# A helical minibinder against a Caenorhabditis remanei Smr domain-containing protein

A mostly helical surface that mixes small nonpolar side chains with hydroxyl groups, amides and positive charges sets a binder two tasks. It has to cover the nonpolar part closely, and it has to offer partners to the polar groups that it shields from water. The site considered here, on an Smr domain-containing protein from Caenorhabditis remanei, is such a surface. The direction of every change in binding, like every structure described, comes from computation and has not been checked by experiment.

Target sequence: MNFEQHQSIGIMWWLERSEVVHNSTFYAVKTALMTQVNRLHKKRKETKVKKEKKKIVDEINNKIIEFHDTYCLQNEYDLHGMTEKGALKYVEKRVNEVGHNFDLFIVTGRGKHSANGCSAIKNGLMRKFKSRVQINPRNPGELMLEKREK

Starting binder, 93 residues: MESLSDLSDSIDDLLDIVDDEDVKDILKNIQKVLKLLLDGTDDDDKDMMIDVLKMVIEDLEDIIKEGEIDEEVRKKLKDLLKVVKTLVDALKK

Predicted structure:
Amino acid sequence: MNFEQHQSIGIMWWLERSEVVHNSTFYAVKTALMTQVNRLHKKRKETKVKKEKKKIVDEINNKIIEFHDTYCLQNEYDLHGMTEKGALKYVEKRVNEVGHNFDLFIVTGRGKHSANGCSAIKNGLMRKFKSRVQINPRNPGELMLEKREK
Amino acid sequence: MESLSDLSDSIDDLLDIVDDEDVKDILKNIQKVLKLLLDGTDDDDKDMMIDVLKMVIEDLEDIIKEGEIDEEVRKKLKDLLKVVKTLVDALKK
């Protein structure tokens, strides 16, 4: 049985996704997180020692992963602030864990000055998952990875 | 809620006497977080509020330890930190 049959909306799936509403406390958590992440990125750029830089990268990616695991749905991901390698690894892991049960919805951003992280993540996902990727025509910063049976 | 508003007001006072732009940016973001918590008064979000305030505590501790601040600012930040810790303890009851 195909889990997608429960939705039967076809090309309208991304409209249903856009109706998720979060309260101001959720955005307080997200704002507090991104403040810490931005400070860690600044520290990362200033750090010369490879071992210490890697620790900072791991801390950045882990904080964002823990936020998603704690406060977000299993099929929704906002990858802003992650490194490209960390984001791709995280998405691959989640695709292997739940990608046969759900379409996965991923926000990567589309700002020109955010291309250092978000644009690279979008391109990496498109290269890795190819035809499995659908872009939201109303929000090109949002991708959907199609559910695939295994 | 009155405590969160008082904390935000205390940050305004600190912003007037802090010179370092990195410390100012952190304080401004803490204030934004506190204002978002004030807008969310739903008791169902208590665990989430505690997690946010713990992140505020981390930010304040980092400024106190590593920030480019004088001793007057450091003392005021330590007082602010105590208030936030007390608020977290009150929420855990």

The binder meets the target with helices 2 and 3. Helix 2 runs from target S24 past A28, T31 and T35 to K42, while helix 3 faces target T25, V29, A32, Q36, R39 and Y71. Each round mutates the running best, initially the starting design, and is compared with it.

## The inward faces of helices 2 and 3

Round 1 changes I to V at position 63, a helix 3 residue that has no steady contact with the target in the starting design. Predicted binding is sharply reduced. The valine makes no steady contact either, yet the binder adopts a different pose. Direct contacts do not explain this, though the missing methyl group may matter to the binder's own packing.

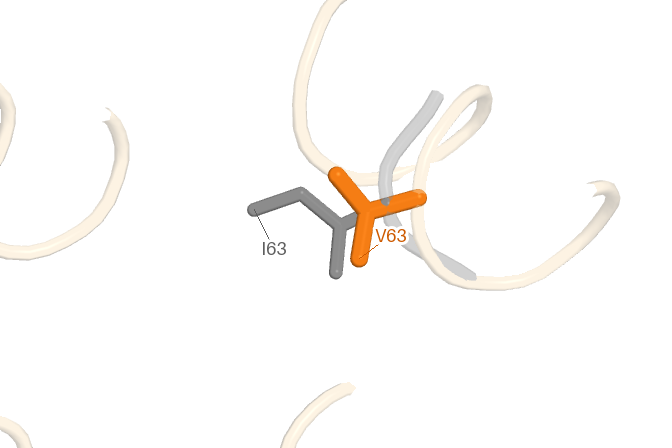
I to V at position 63, with the old binder laid onto the new pose and no target residue near enough to draw; close-ups show the old side chain in gray, the new one in orange and target residues in blue. These views use one predicted model apiece and draw its polar contacts as dashes; only those that persist from model to model count as bonds in the text.

In round 2 the mutation is L to I at position 36 in helix 2. The leucine rests against target Y27 and A28, with a backbone hydrogen bond to target S24. The change is predicted to be strongly deleterious, and the binder can no longer be placed with confidence. Isoleucine is the same size but branches closer to the backbone, so shape may count for more than volume here.

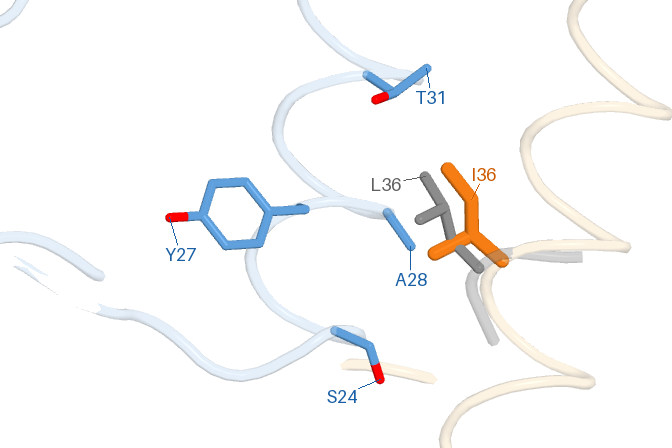
L to I at position 36, with target S24, Y27, A28 and T31.

Round 3 combines two helix 3 mutations, M to F at position 48 and V to P at position 52. The methionine lies against target T25, F26, V29 and Y71, and the valine against target A28 and V29. The pair is expected to reduce affinity greatly, and no reliable pose emerges. Proline disrupts a helix's backbone hydrogen bonds and phenylalanine is rigid and bulky, so either could be responsible.

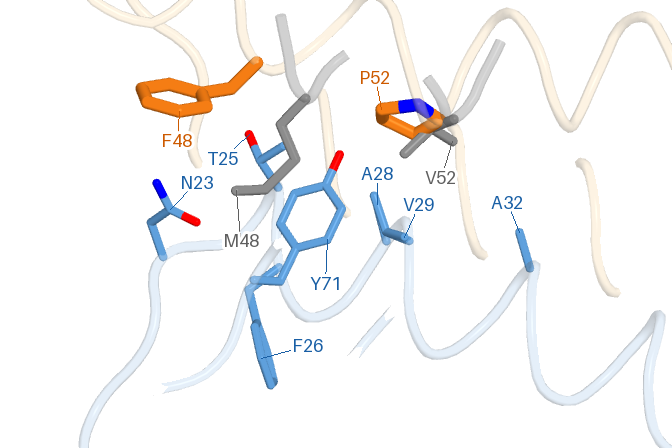
M to F at position 48 and V to P at position 52, with target T25, F26, A28, V29 and Y71 among the residues drawn.

## Helix 2 and the contacts alongside it

Round 4 makes N to V at position 29 and K to Q at position 32, both in helix 2, where the old side chains touch target T35 and T31 respectively. The modelled interface improves, and this design becomes the running best.

Binder V29 now meets target A32, and binder Q32 meets target A28. Binder L36 settles against target S24 and T25, and binder D22 gains contact with target R39, while binder I26 and V33 lose their contacts. Helix 2 seems to reseat itself, perhaps because less polar or uncharged side chains suit the target's alanines. Neither mutation can be credited alone.

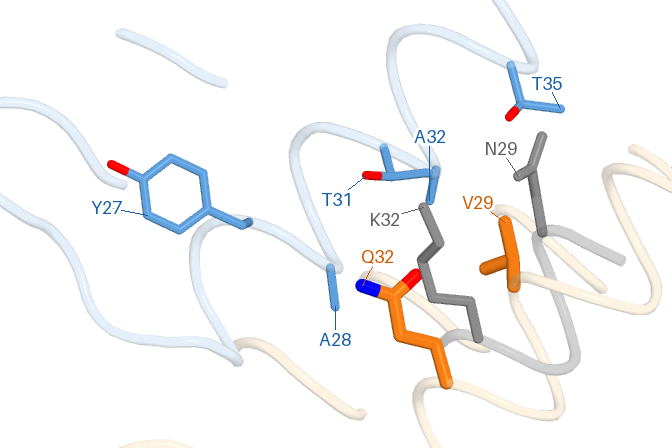
N to V at position 29 and K to Q at position 32, with the old binder laid onto the new pose, beside target Y27, A28, T31, A32 and T35.

Two aspartates change in round 5: D to S at position 25 and D to N at position 59. Binder D25, in helix 2, only grazes target T35. Binder D59, in helix 3, hydrogen-bonds to target Q36 and forms a salt bridge with target R39. The variant is predicted to bind far worse.

The serine remains marginal, while the asparagine bonds to the backbone of target A32 and lacks the salt bridge. Binder D22 pairs with that arginine instead, and binder D45 loses its hold on target T25. Removing the charge at position 59 is the likelier cause, although this round does not isolate it.

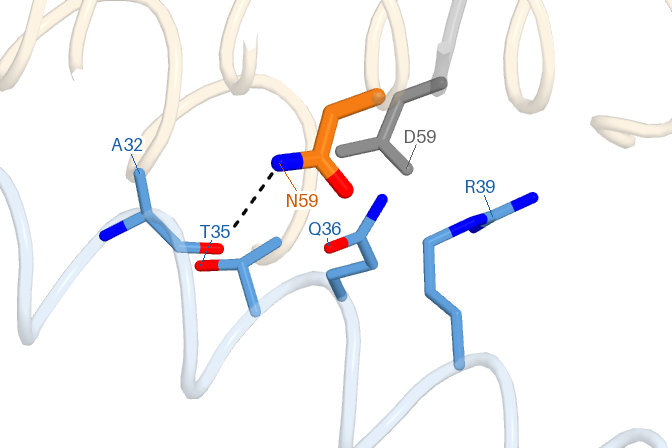
D to N at position 59, with target A32, T35, Q36 and R39.

Round 6 tests L to H at position 36, where the leucine now lies against target S24 and T25. Predicted binding is reduced. The histidine hydrogen-bonds to target S24 but gives up the leucine's packing, and binder D45 loses its hydrogen bond to target N23. The new polar contact apparently does not make up for the lost fit.

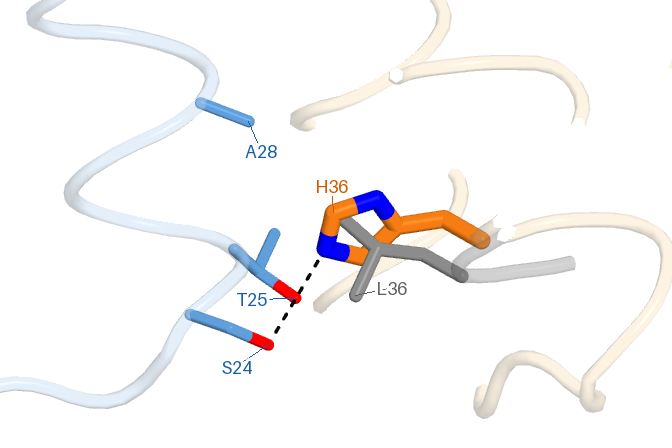
L to H at position 36, with target S24, T25 and A28.

Round 7 pairs M to Y at position 48 with D to E at position 62, both in helix 3. In the running best, the methionine touches target T25, V29 and Y71. The aspartate leans on target R39 and forms salt bridges with it and with target K43. The modelled interface deteriorates markedly.

The glutamate keeps the salt bridges, though not the packing. The tyrosine no longer reaches target V29, and the bond from binder D45 to target N23 disappears. A ring may fit poorly at position 48, but the longer acid could also contribute.

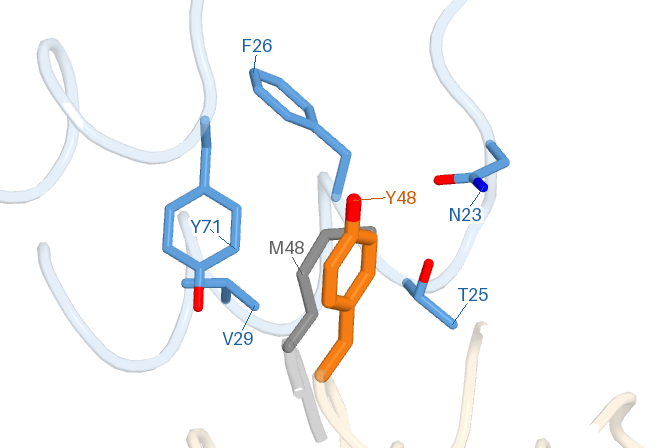
M to Y at position 48, with target N23, T25, F26, V29 and Y71.

Round 8 makes Q to R at position 32 and L to W at position 36. The glutamine touches target A28, and the leucine target S24 and T25. Together the mutations are predicted to be highly deleterious. The arginine keeps the contact with target A28 and adds a hydrogen bond to target T31, but the tryptophan only brushes target T25. The two effects cannot be separated, though the result fits a preference for leucine's shape at position 36.

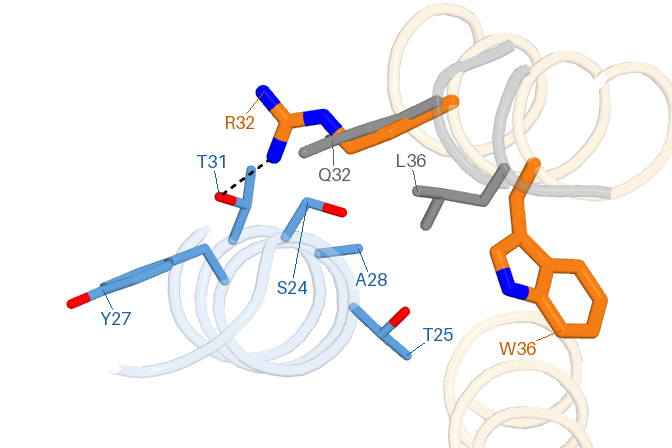
Q to R at position 32 and L to W at position 36, with target S24, T25, Y27, A28 and T31.

## The middle of helix 3 and the polar rim

In round 9 the mutation is M to I at position 55. This helix 3 methionine contacts target A32, L33 and Q36, with a backbone hydrogen bond to the last of these. The change is expected to enhance affinity, and it is carried forward into the running best.

The isoleucine touches only target A32 and Q36, so added contacts do not explain the gain. A compact, less flexible side chain may sit better over the small alanine and lose less freedom on binding.

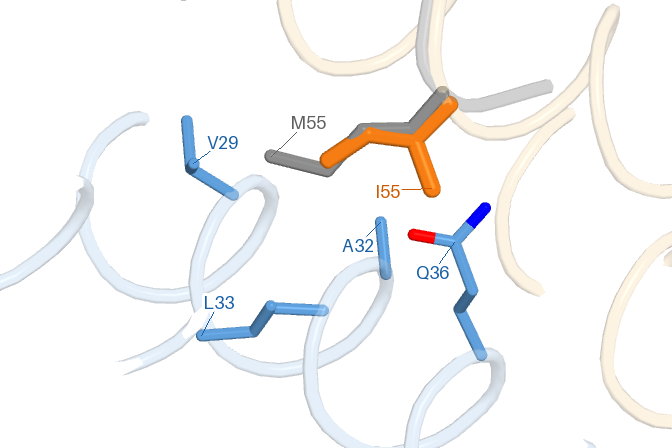
M to I at position 55, with target V29, A32, L33 and Q36.

Round 10 changes D to E at position 45 in helix 3, where the aspartate hydrogen-bonds to target N23 and T25 and rests against the threonine. Predicted binding is essentially unchanged, so the aspartate stays. Glutamate makes the same contacts, which suggests that there is room for either length of acid.

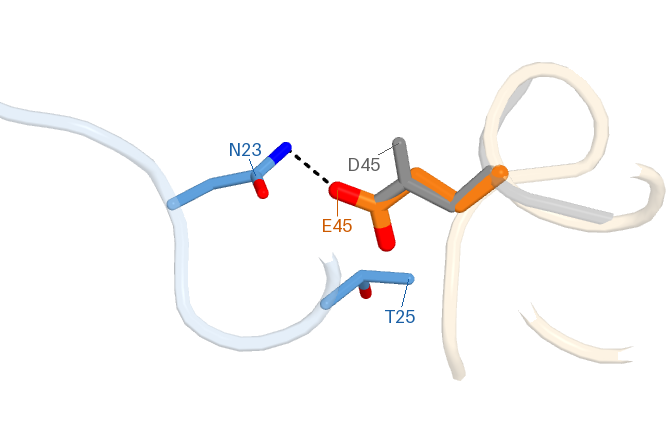
D to E at position 45, with target N23 and T25.

Round 11 takes D to N at position 25, a residue at the very edge of contact with target T35. The mutation is predicted to be neutral and is not kept. Asparagine is just as peripheral, so this charge seems dispensable. That adds indirect support for position 59 as the cause of the loss in round 5.

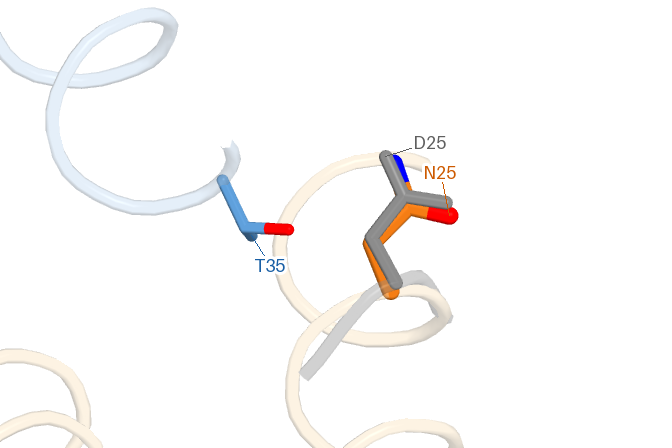
D to N at position 25, with target T35.

Round 12 makes D to Q at position 22 in helix 2. The aspartate lies against target R39 and K42 and forms a salt bridge with the lysine. Expected affinity stays about level, and the running best is retained. Glutamine keeps only the contact with target R39. The lost salt bridge probably contributes little because it sits at the rim, where water competes for both charges.

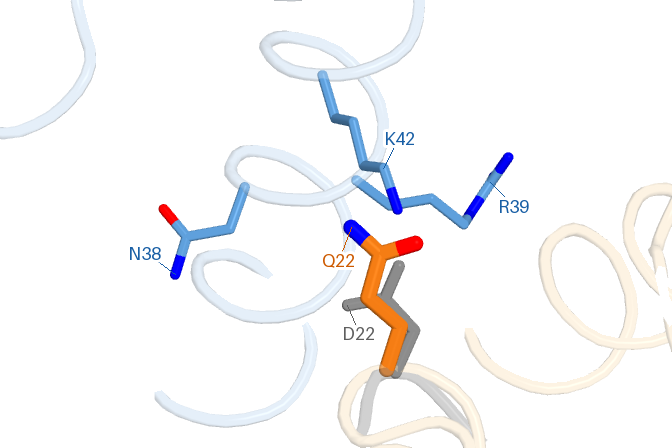
D to Q at position 22, with target N38, R39 and K42.

In round 13, D to E at position 47 lengthens a helix 3 side chain that scarcely reaches target Y71. The variant is predicted to bind about as well and is set aside. Glutamate gains no firmer contact, as might be expected if the position mostly faces solvent.

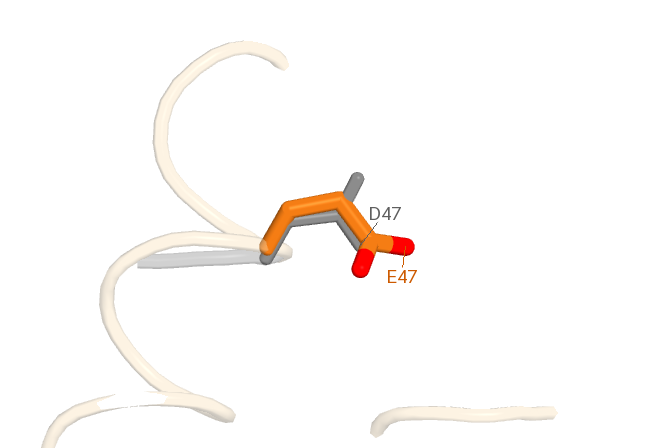
D to E at position 47, with no target residue near enough to draw.

## Around target T25 and A32

Round 14 introduces M to K at position 49, a helix 3 residue with only a glancing contact to target T25. Predicted binding is heavily reduced. The lysine is equally marginal, but the pose shifts: binder D22 leaves target R39 and K42, and binder V33 moves onto target T31 and A32. The methionine may help hold the binder's helices together, a role that a charged side chain would fill poorly.

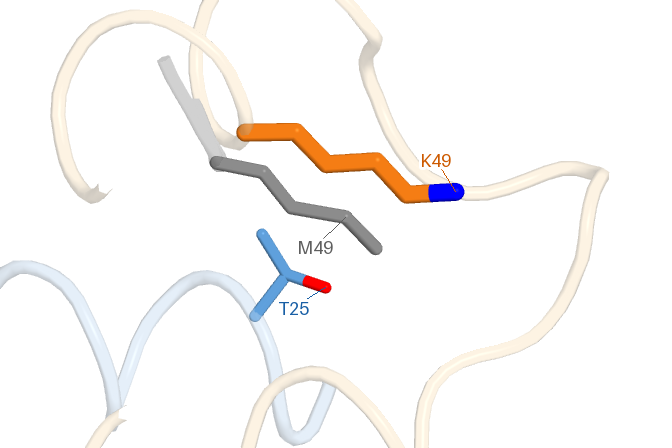
M to K at position 49, with target T25.

Round 15 shortens a helix 2 side chain that touches target A32, with V to A at position 29. The modelled interface is about as good as before, and valine remains in the running best. Alanine hardly reaches target A32, and contacts from binder Q32 to target A28 and from binder D62 to target R39 loosen. Valine's own packing therefore seems inessential to the gain in round 4.

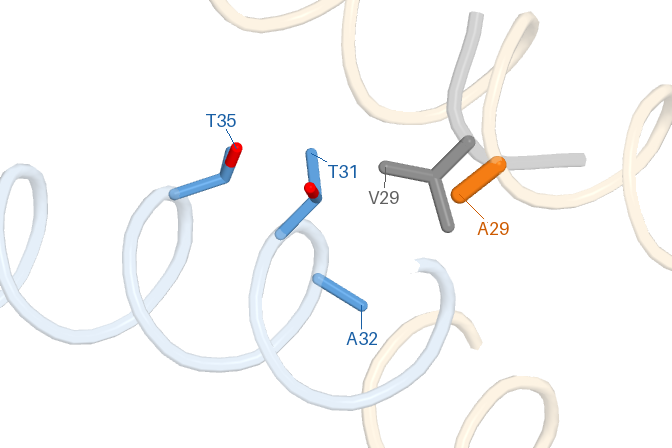
V to A at position 29, with target T31, A32 and T35.

Round 16 tries M to F at position 48 by itself, replacing the methionine that lies against target T25, F26, V29 and Y71. It is expected to reduce affinity severely. Phenylalanine touches the same residues, but binder D45 loses its bond to target N23, as it does in the tyrosine variant. A rigid ring may push this end of the helix out of place, where flexible methionine can adapt.

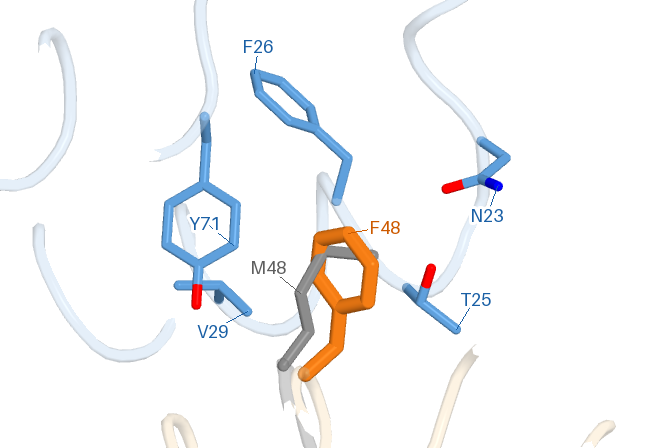
M to F at position 48, with target N23, T25, F26, V29 and Y71.

Round 17 combines D to E at position 45 with D to T at position 51. The first aspartate hydrogen-bonds to target N23 and T25, and the second, also in helix 3, to target Y71. The combination is predicted to be neutral and is not adopted. Glutamate keeps the bond to target N23 but only rests against T25, while threonine preserves the bond to target Y71. That tyrosine appears to accept an uncharged partner.

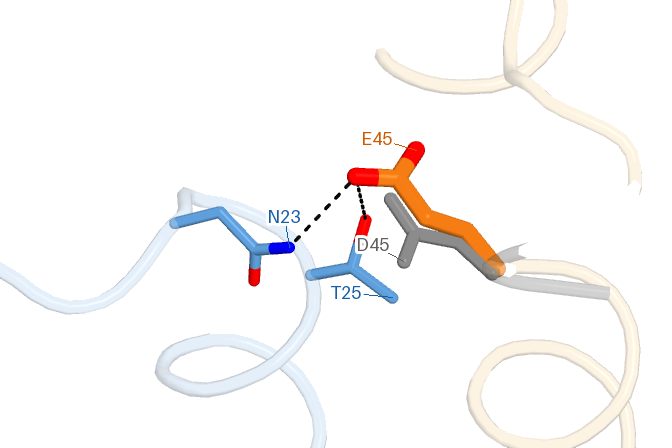
D to E at position 45, with target N23 and T25.

## What this target wants from a binder

The best design overall comes from round 9 and carries N to V at position 29, K to Q at position 32 and M to I at position 55. It is predicted to bind far better than the starting design, with a confidently modelled interface.

Final binder: MESLSDLSDSIDDLLDIVDDEDVKDILKVIQQVLKLLLDGTDDDDKDMMIDVLKIVIEDLEDIIKEGEIDEEVRKKLKDLLKVVKTLVDALKK

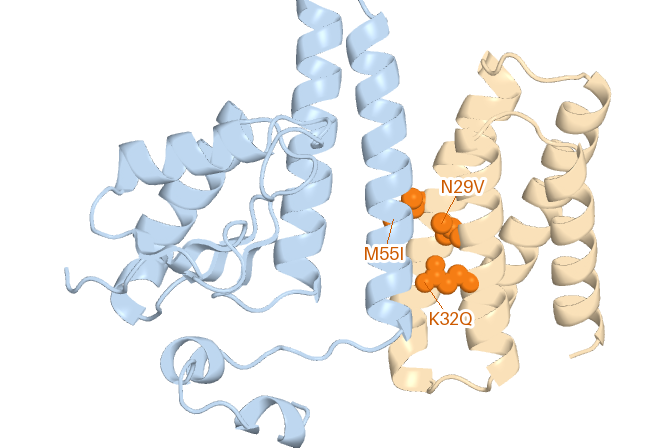
The whole final complex, with the target in pale blue, the binder in pale orange and the side chains that differ from the start as orange spheres.

The predictions favor a close-fitting, nonaromatic centre. Binder L36 covers target S24 and T25, and binder M48 lies against target T25, F26, V29 and Y71. Binder V52 covers target A28 and V29, and isoleucine at position 55 is preferred to methionine over target A32 and Q36. On helix 2, the predictions favor a small nonpolar residue at position 29 together with glutamine at position 32.

Around that centre, the favored designs keep binder E58, D59 and D62 facing target Q36, R39 and K63, and the charge at position 59 appears worth preserving. Either acid at position 45 can serve target N23, and either aspartate or threonine at position 51 can serve target Y71. Binder positions 22, 25 and 47 tolerate the polar substitutions tried.

The predictions argue against rings at positions 36 and 48 and against isoleucine at position 36, and helix chemistry advises against proline at position 52. They also favor leaving binder M49 and I63 alone. The first hardly meets the target and the second reaches target R39 in the final model but not at the start, yet mutating either moves the whole binder and sharply lowers predicted binding.